User: This nanobody is designed against a helix-turn-helix transcriptional regulator from Macrococcus. How does it sit on its target?

Target: MIKTNGSELKILLLKKGMNYTNLSKNVNVGSSYLSLIANNRRSPSKKLALRIAEFLEVPVEKIFEIE

Starting nanobody: EVQLQASGGGLVQAGGSLRLSCAASGRGFDTYGMAWFRQAPGKEREFVTAITAILRKTSYTDSVKGRFTISRDNAKNTVYLEMNSLKPEDTAVYYCATEEYAVLSYLRREESLSYWGQGTQVTVSS

Predicted structure:
């Protein structure tokens, strides 16, 4: 189960001038699915978590807790 | 546990080409980034290039840009380094290294990488 720090994700997006729609296009997932991930209603896969971290150029542990 | 085996080195004349391979064993390679480092005689080991696991983002040290290309084939658990227009200053032992969940900033730093291959010698004669 991968948990998401939704507050940290939102802060990173604001710093980069982005919103969830921009993120969803760049990591190739639906924006509603990203919203569910951000509020921990859905757990992302390891690959998706890493894809988001790679795109945002931050360590994966800044946004996600992988167990 | 990931084990790395680097191969493809050899002796080549300046202007020539070589293709290095780094084969990984273990599960979950599709979440591992990969980097190539090199160490010339009497010098510190230096970053050459890296590729990330998912988005395949790449980084190259300035001296190899335009001449070297990194790529990966996850079906074969292998990362490749195509080296073209080789120069005598490219002579070194080339090491591949990897770390799970590593973004580019981690892949550039040798201290961030847990798994290392034994290296393969590249010698470029003038």
């Amino acid at each position: 189960m991968i948990k998401t720090n939704g507050s940290e994700l939102k802060i990173l997006l604001l710093k980069k001038g982005m919103n969830y729609t921009n993120l969803s296009k760049n990591v190739n997932v639906g924006s509603s699915y990203l919203s569910l991930i951000a509020n921990n209603r859905r757990s992302p896969s390891k690959k998706l978590a890493l894809r988001i971290a790679e795109f945002l150029e931050v360590p994966v542990e800044k946004i996600f807790e992988i167990e | 546990e990931v084990q790395l085996q680097a191969s493809g080195g050899g002796l080549v004349q300046a202007g020539g080409s070589l293709r290095l391979s780094c084969a990984a064993s273990g599960r979950g390679f599709d979440t591992y980034g990969m980097a190539w480092f090199r160490q010339a005689p009497g010098k510190e080991r230096e970053f050459v290039t890296a590729i990330t696991a998912i988005l395949r983002k790449t980084s190259y040290t300035d001296s190899v840009k335009g001449r070297f290309t990194i790529s990966r084939d996850n079906a074969k658990n292998t990362v490749y380094l195509e080296m073209n227009s080789l120069k005598p200053e490219d002579t070194a032992v080339y090491y591949c290294a990897t770390e799970e969940y590593a973004v580019l900033s981690y892949l550039r730093r040798e201290e961030s990488l847990s798994y290392w291959g034994q290296g393969t010698q590249v010698t470029v004669s003038s």

Reply: All three binding loops gather around a helix running through target Lys46 to Phe55. CDR1 meets target Lys47 and Leu50, CDR2 surrounds target Glu54 with hydrogen bonds, and CDR3 reaches from the helix to target Val60 and Ile66. Residues are numbered sequentially along each chain. All structures and outcomes here are computed predictions, untested by experiment.

User: What does p.Leu55Phe do?

Reply: Binder Leu55, in CDR2, rests against target Arg51, Glu54 and Phe55, and its backbone hydrogen-bonds to that glutamate. The mutant is predicted to bind far more weakly. No reliable bound arrangement emerges, perhaps because a rigid ring cannot fit where leucine does.

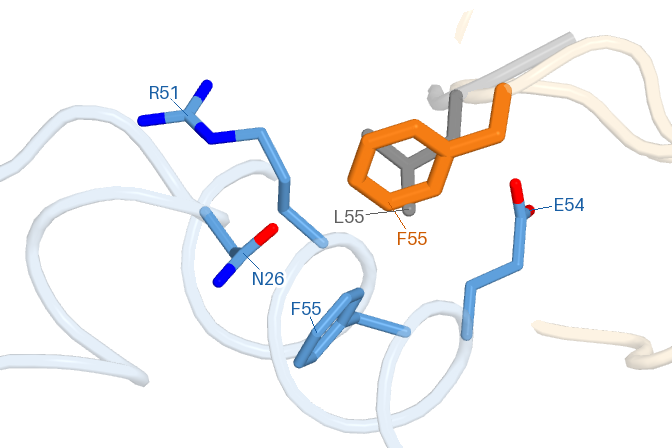
The p.Leu55Phe site, with the old side chain gray, the new one orange, and target Asn26, Arg51, Glu54 and Phe55 blue. Throughout, dashed lines are the polar contacts of just the one model drawn; the text goes by what most predictions agree on, which may be fewer bonds.

User: And p.Arg56Ser, next door?

Reply: Binder Arg56 only grazes target Glu54. Affinity is expected to stay about the same, so the parent sequence is kept. Serine makes the same marginal contact, suggesting that this side chain contributes little.

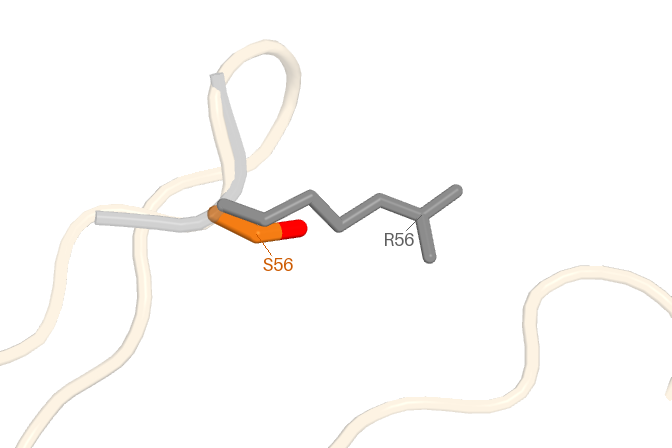
The p.Arg56Ser site, with no target residue near enough to draw.

User: What about p.Leu55Trp?

Reply: This replaces the leucine lying against target Arg51, Glu54 and Phe55. The mutation is predicted to weaken binding greatly. The nanobody has no dependable placement, which again suggests too much bulk.

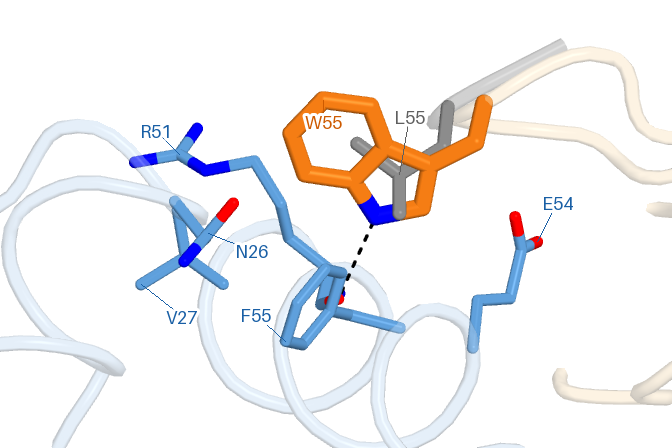
The p.Leu55Trp site beside target Asn26, Val27, Arg51, Glu54 and Phe55.

User: How does p.Tyr106Lys fare?

Reply: Binder Tyr106, in CDR3, leans on target Pro59 and hydrogen-bonds to target Glu61. This mutant is predicted to bind more tightly and becomes the parent sequence. Lysine makes no lasting contact with the target, so the contacts do not explain the gain.

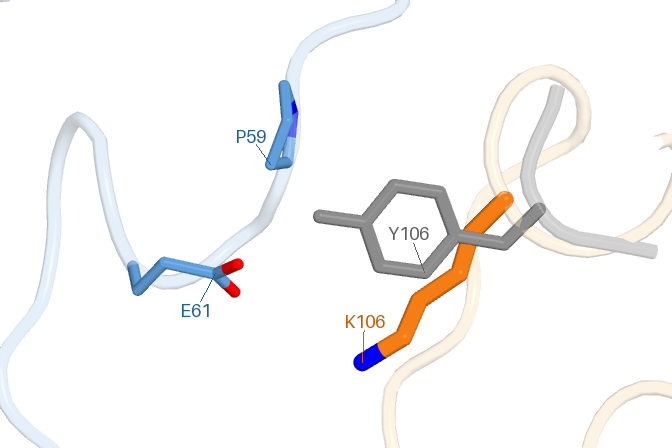
The p.Tyr106Lys site with target Pro59 and Glu61.

User: What happens with p.Thr31Asn?

Reply: Binder Thr31, in CDR1, touches target Leu50. The mutation is expected to reduce affinity sharply. No convincing complex forms, possibly because asparagine lacks the methyl group that suits threonine to a leucine neighbour.

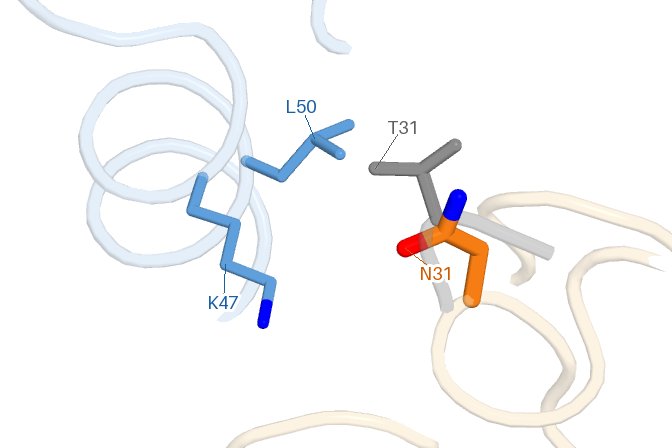
The p.Thr31Asn site with target Lys47 and Leu50.

User: And p.Ile54His?

Reply: Binder Ile54, in CDR2, nestles among target Lys47, Leu50, Arg51 and Glu54, with a backbone hydrogen bond to the glutamate. Histidine is predicted to weaken binding severely. Placement becomes uncertain; a flat, polar ring probably matches the nonpolar parts of those side chains poorly.

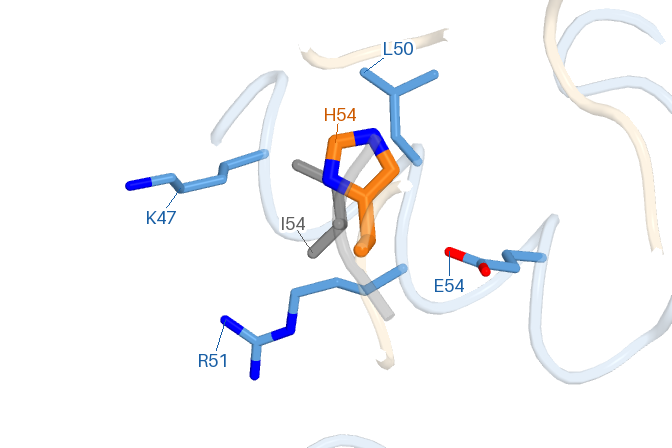
The p.Ile54His site among target Lys47, Leu50, Arg51 and Glu54.

User: What does p.Ala102Val change?

Reply: Binder Ala102, in CDR3, just brushes target Leu50. The mutant is predicted to bind more weakly. Valine skims target Leu50 and Glu54, while binder Tyr101 loses contact with target Val60, so the added bulk may nudge the loop.

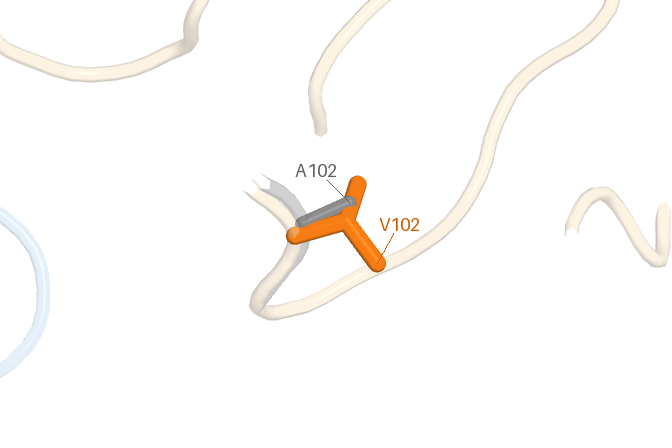
The p.Ala102Val site, with no target residue close enough to show.

User: How about p.Thr52Asp?

Reply: Binder Thr52, in CDR2, touches target Glu54 and hydrogen-bonds to it. Aspartate is expected to reduce affinity greatly. The bound position is unresolved, plausibly because a hydrogen-bond donor gives way to a negative charge facing another.

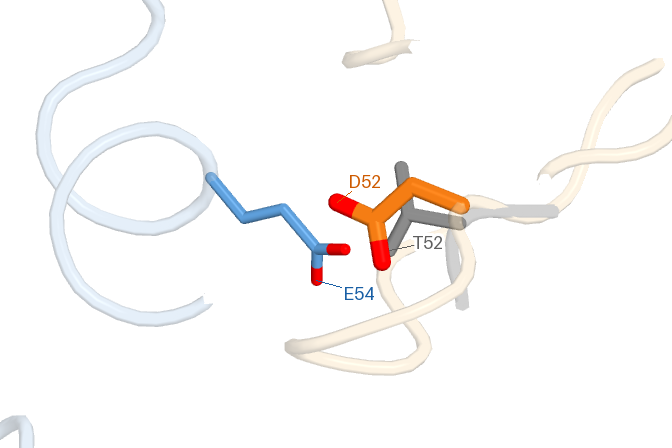
The p.Thr52Asp mutant laid onto the earlier design's pose, beside target Glu54.

User: And p.Tyr101Leu?

Reply: Binder Tyr101, in CDR3, lies against target Lys46, Leu50, Val60 and Ile66. The mutation is predicted to strengthen binding and joins p.Tyr106Lys in the parent sequence. Leucine keeps the contacts with target Leu50 and Ile66, and binder Glu100 gains a salt bridge to target Lys46. The smaller side chain may cover the hydrophobic patch while letting those charges meet.

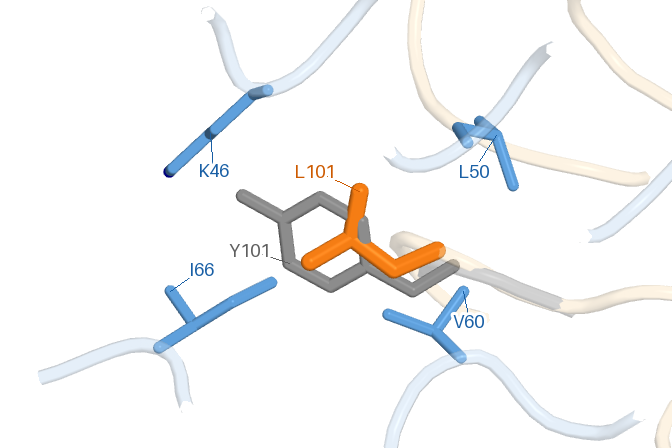
The p.Tyr101Leu site with target Lys46, Leu50, Val60 and Ile66.

User: What does p.Leu101Lys do there?

Reply: Binder Leu101 rests on target Leu50 and Ile66. With lysine, the nanobody is predicted to bind much more weakly. It finds no trustworthy placement, probably because burying a charge against hydrophobic residues is costly.

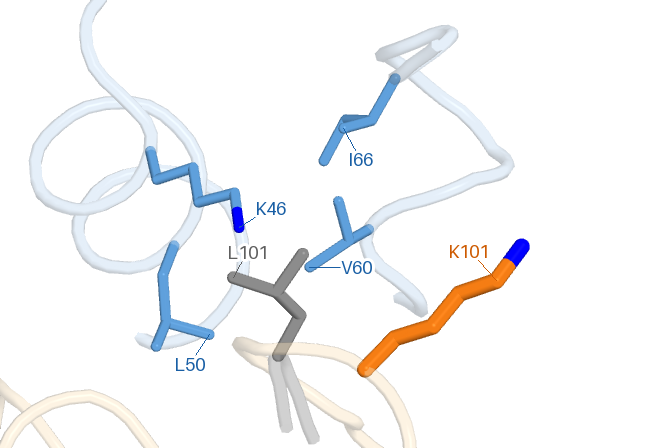
The p.Leu101Lys mutant laid onto the earlier design's pose, with target Lys46, Leu50, Val60 and Ile66.

User: What about p.Ile54Asn?

Reply: Binder Ile54 spans target Lys47, Leu50, Arg51 and Glu54. This mutation is expected to reduce affinity steeply. Asparagine keeps the backbone hydrogen bond to target Glu54 but lies against only Arg51, suggesting that isoleucine's broad nonpolar contact matters.

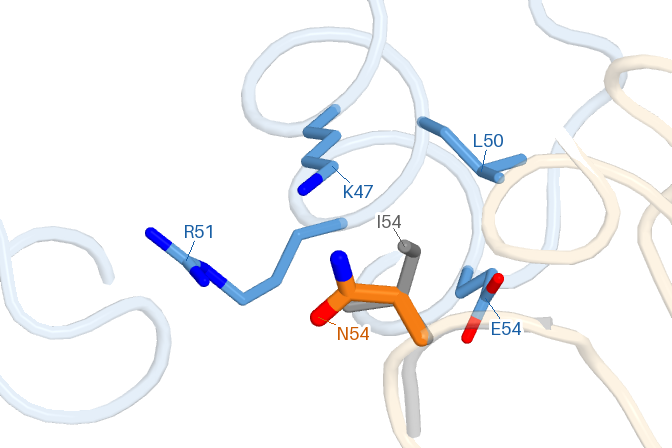
The p.Ile54Asn site among target Lys47, Leu50, Arg51 and Glu54.

User: How does p.Glu100Trp fare?

Reply: Binder Glu100, in CDR3, forms the salt bridge to target Lys46. Tryptophan is predicted to weaken binding greatly. Its ring touches that lysine, but apparently cannot make up for the lost charge pairing.

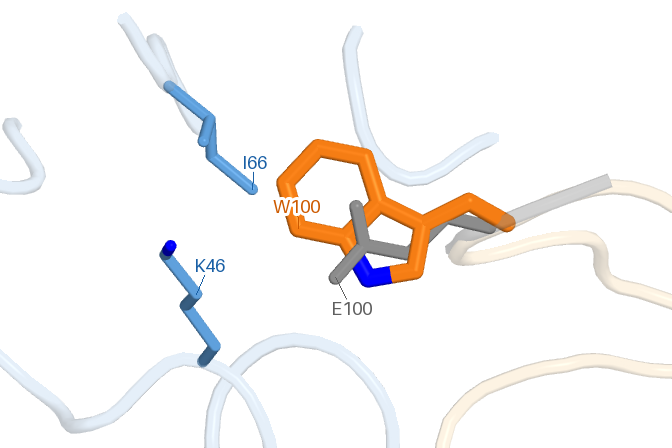
The p.Glu100Trp site with target Lys46 and Ile66.

User: And p.Asp30Leu?

Reply: Binder Asp30, in CDR1, sits against target Lys47 in a salt bridge. The mutant is predicted to bind far more weakly. No well-defined complex emerges, so that charge pair may help anchor the loop.

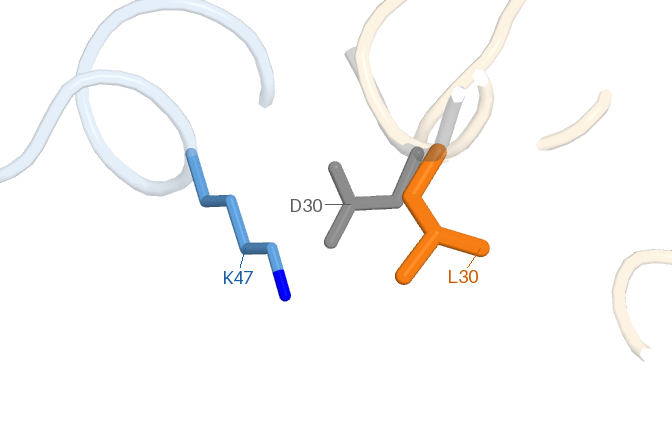
The p.Asp30Leu mutant laid onto the earlier design's pose, beside target Lys47.

User: What happens with p.Arg56Gln?

Reply: Binder Arg56 has only a glancing contact with target Glu54. Predicted affinity is essentially unchanged, and the parent sequence stays. Glutamine remains just as peripheral, although binder Lys57 now rests against target Glu54. The position seems tolerant because it hardly engages the target.

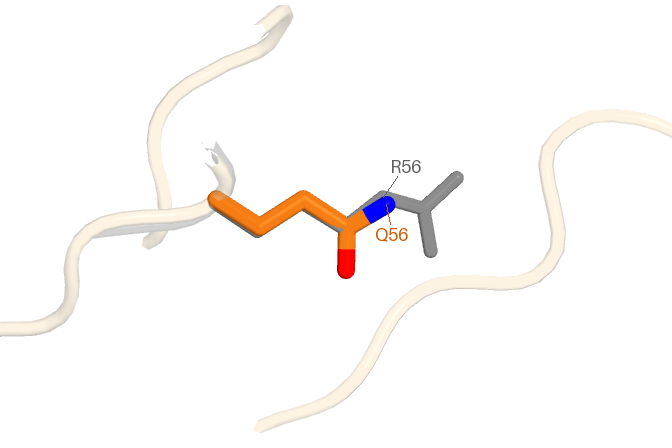
The p.Arg56Gln site, with no target residue within drawing range.

User: How about p.Leu101Asp?

Reply: Binder Leu101 covers target Leu50 and Ile66. Aspartate is expected to reduce affinity drastically. As with lysine, there is no reliable placement, suggesting that this patch disfavors either charge.

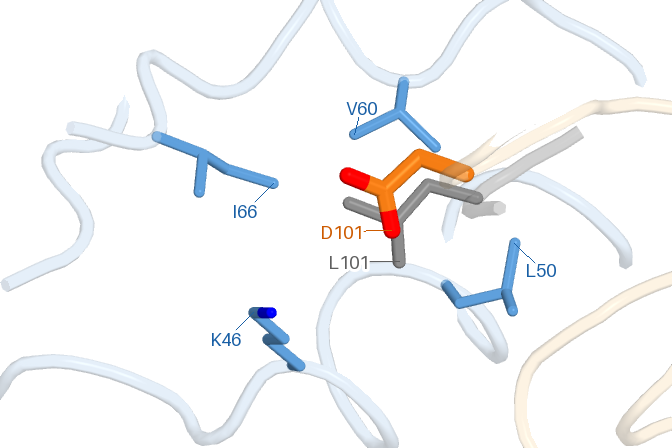
The p.Leu101Asp mutant laid onto the earlier design's pose, with target Lys46, Leu50, Val60 and Ile66.

User: What does p.Leu55Trp do in the current parent sequence?

Reply: Binder Leu55 still meets target Arg51, Glu54 and Phe55. Again, the mutation is predicted to weaken binding greatly. This time tryptophan keeps those contacts, reaches target Val27 and hydrogen-bonds to the backbone of target Arg51. However, binder Ile54 loses touch with target Lys47, and binder Lys57 loses a hydrogen bond to the backbone of target Phe55. The large ring may gain its contacts by displacing its neighbours.

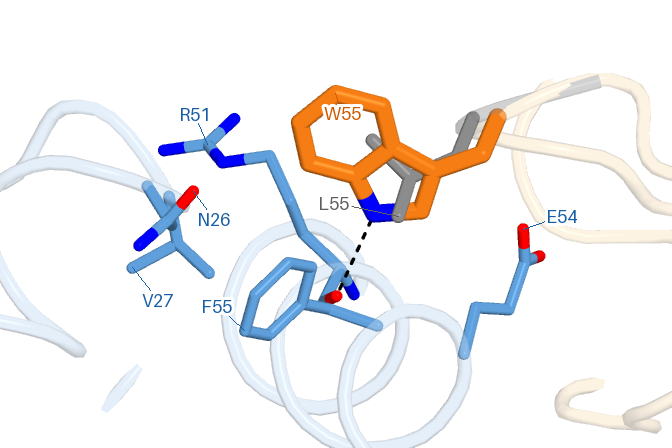
The p.Leu55Trp site with target Asn26, Val27, Arg51, Glu54 and Phe55.

User: Which design comes out best overall?

Reply: The nanobody carrying p.Tyr101Leu + p.Tyr106Lys, which is predicted to bind far more tightly than the starting design and has a confidently modelled interface.

Final nanobody: EVQLQASGGGLVQAGGSLRLSCAASGRGFDTYGMAWFRQAPGKEREFVTAITAILRKTSYTDSVKGRFTISRDNAKNTVYLEMNSLKPEDTAVYYCATEELAVLSKLRREESLSYWGQGTQVTVSS

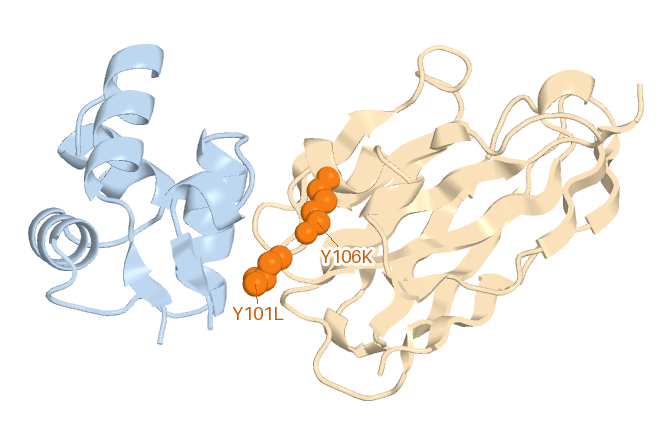
The whole final complex, with the target pale blue, the binder pale orange, and the side chains changed by p.Tyr101Leu + p.Tyr106Lys as orange spheres.

User: What does this target want from a binder?

Reply: The predictions favor moderately sized aliphatic side chains along the helix: binder Ile54 and Leu55 around target Arg51, and binder Leu101 on target Leu50 and Ile66. Binder Thr31 adds a small contact with target Leu50, and binder Val103, never varied, covers target Ala53, Glu54 and Val58.

They also favor matched polar partners. Target Glu54 takes hydrogen bonds from binder Thr52 and the backbone of binder residues 53 to 55. Acidic binder Asp30 and Glu100 pair with target Lys47 and Lys46 respectively, while binder Lys57, also never varied, pairs with target Glu57. At the edges, binder position 56 tolerates serine or glutamine, and lysine is preferred to tyrosine at 106 for unclear reasons.

In the binder, the predictions argue against aromatic rings at 55, polar residues at 54, charges at 101, aspartate at 52, asparagine at 31, valine at 102, and hydrophobic replacements for the acids at 30 and 100.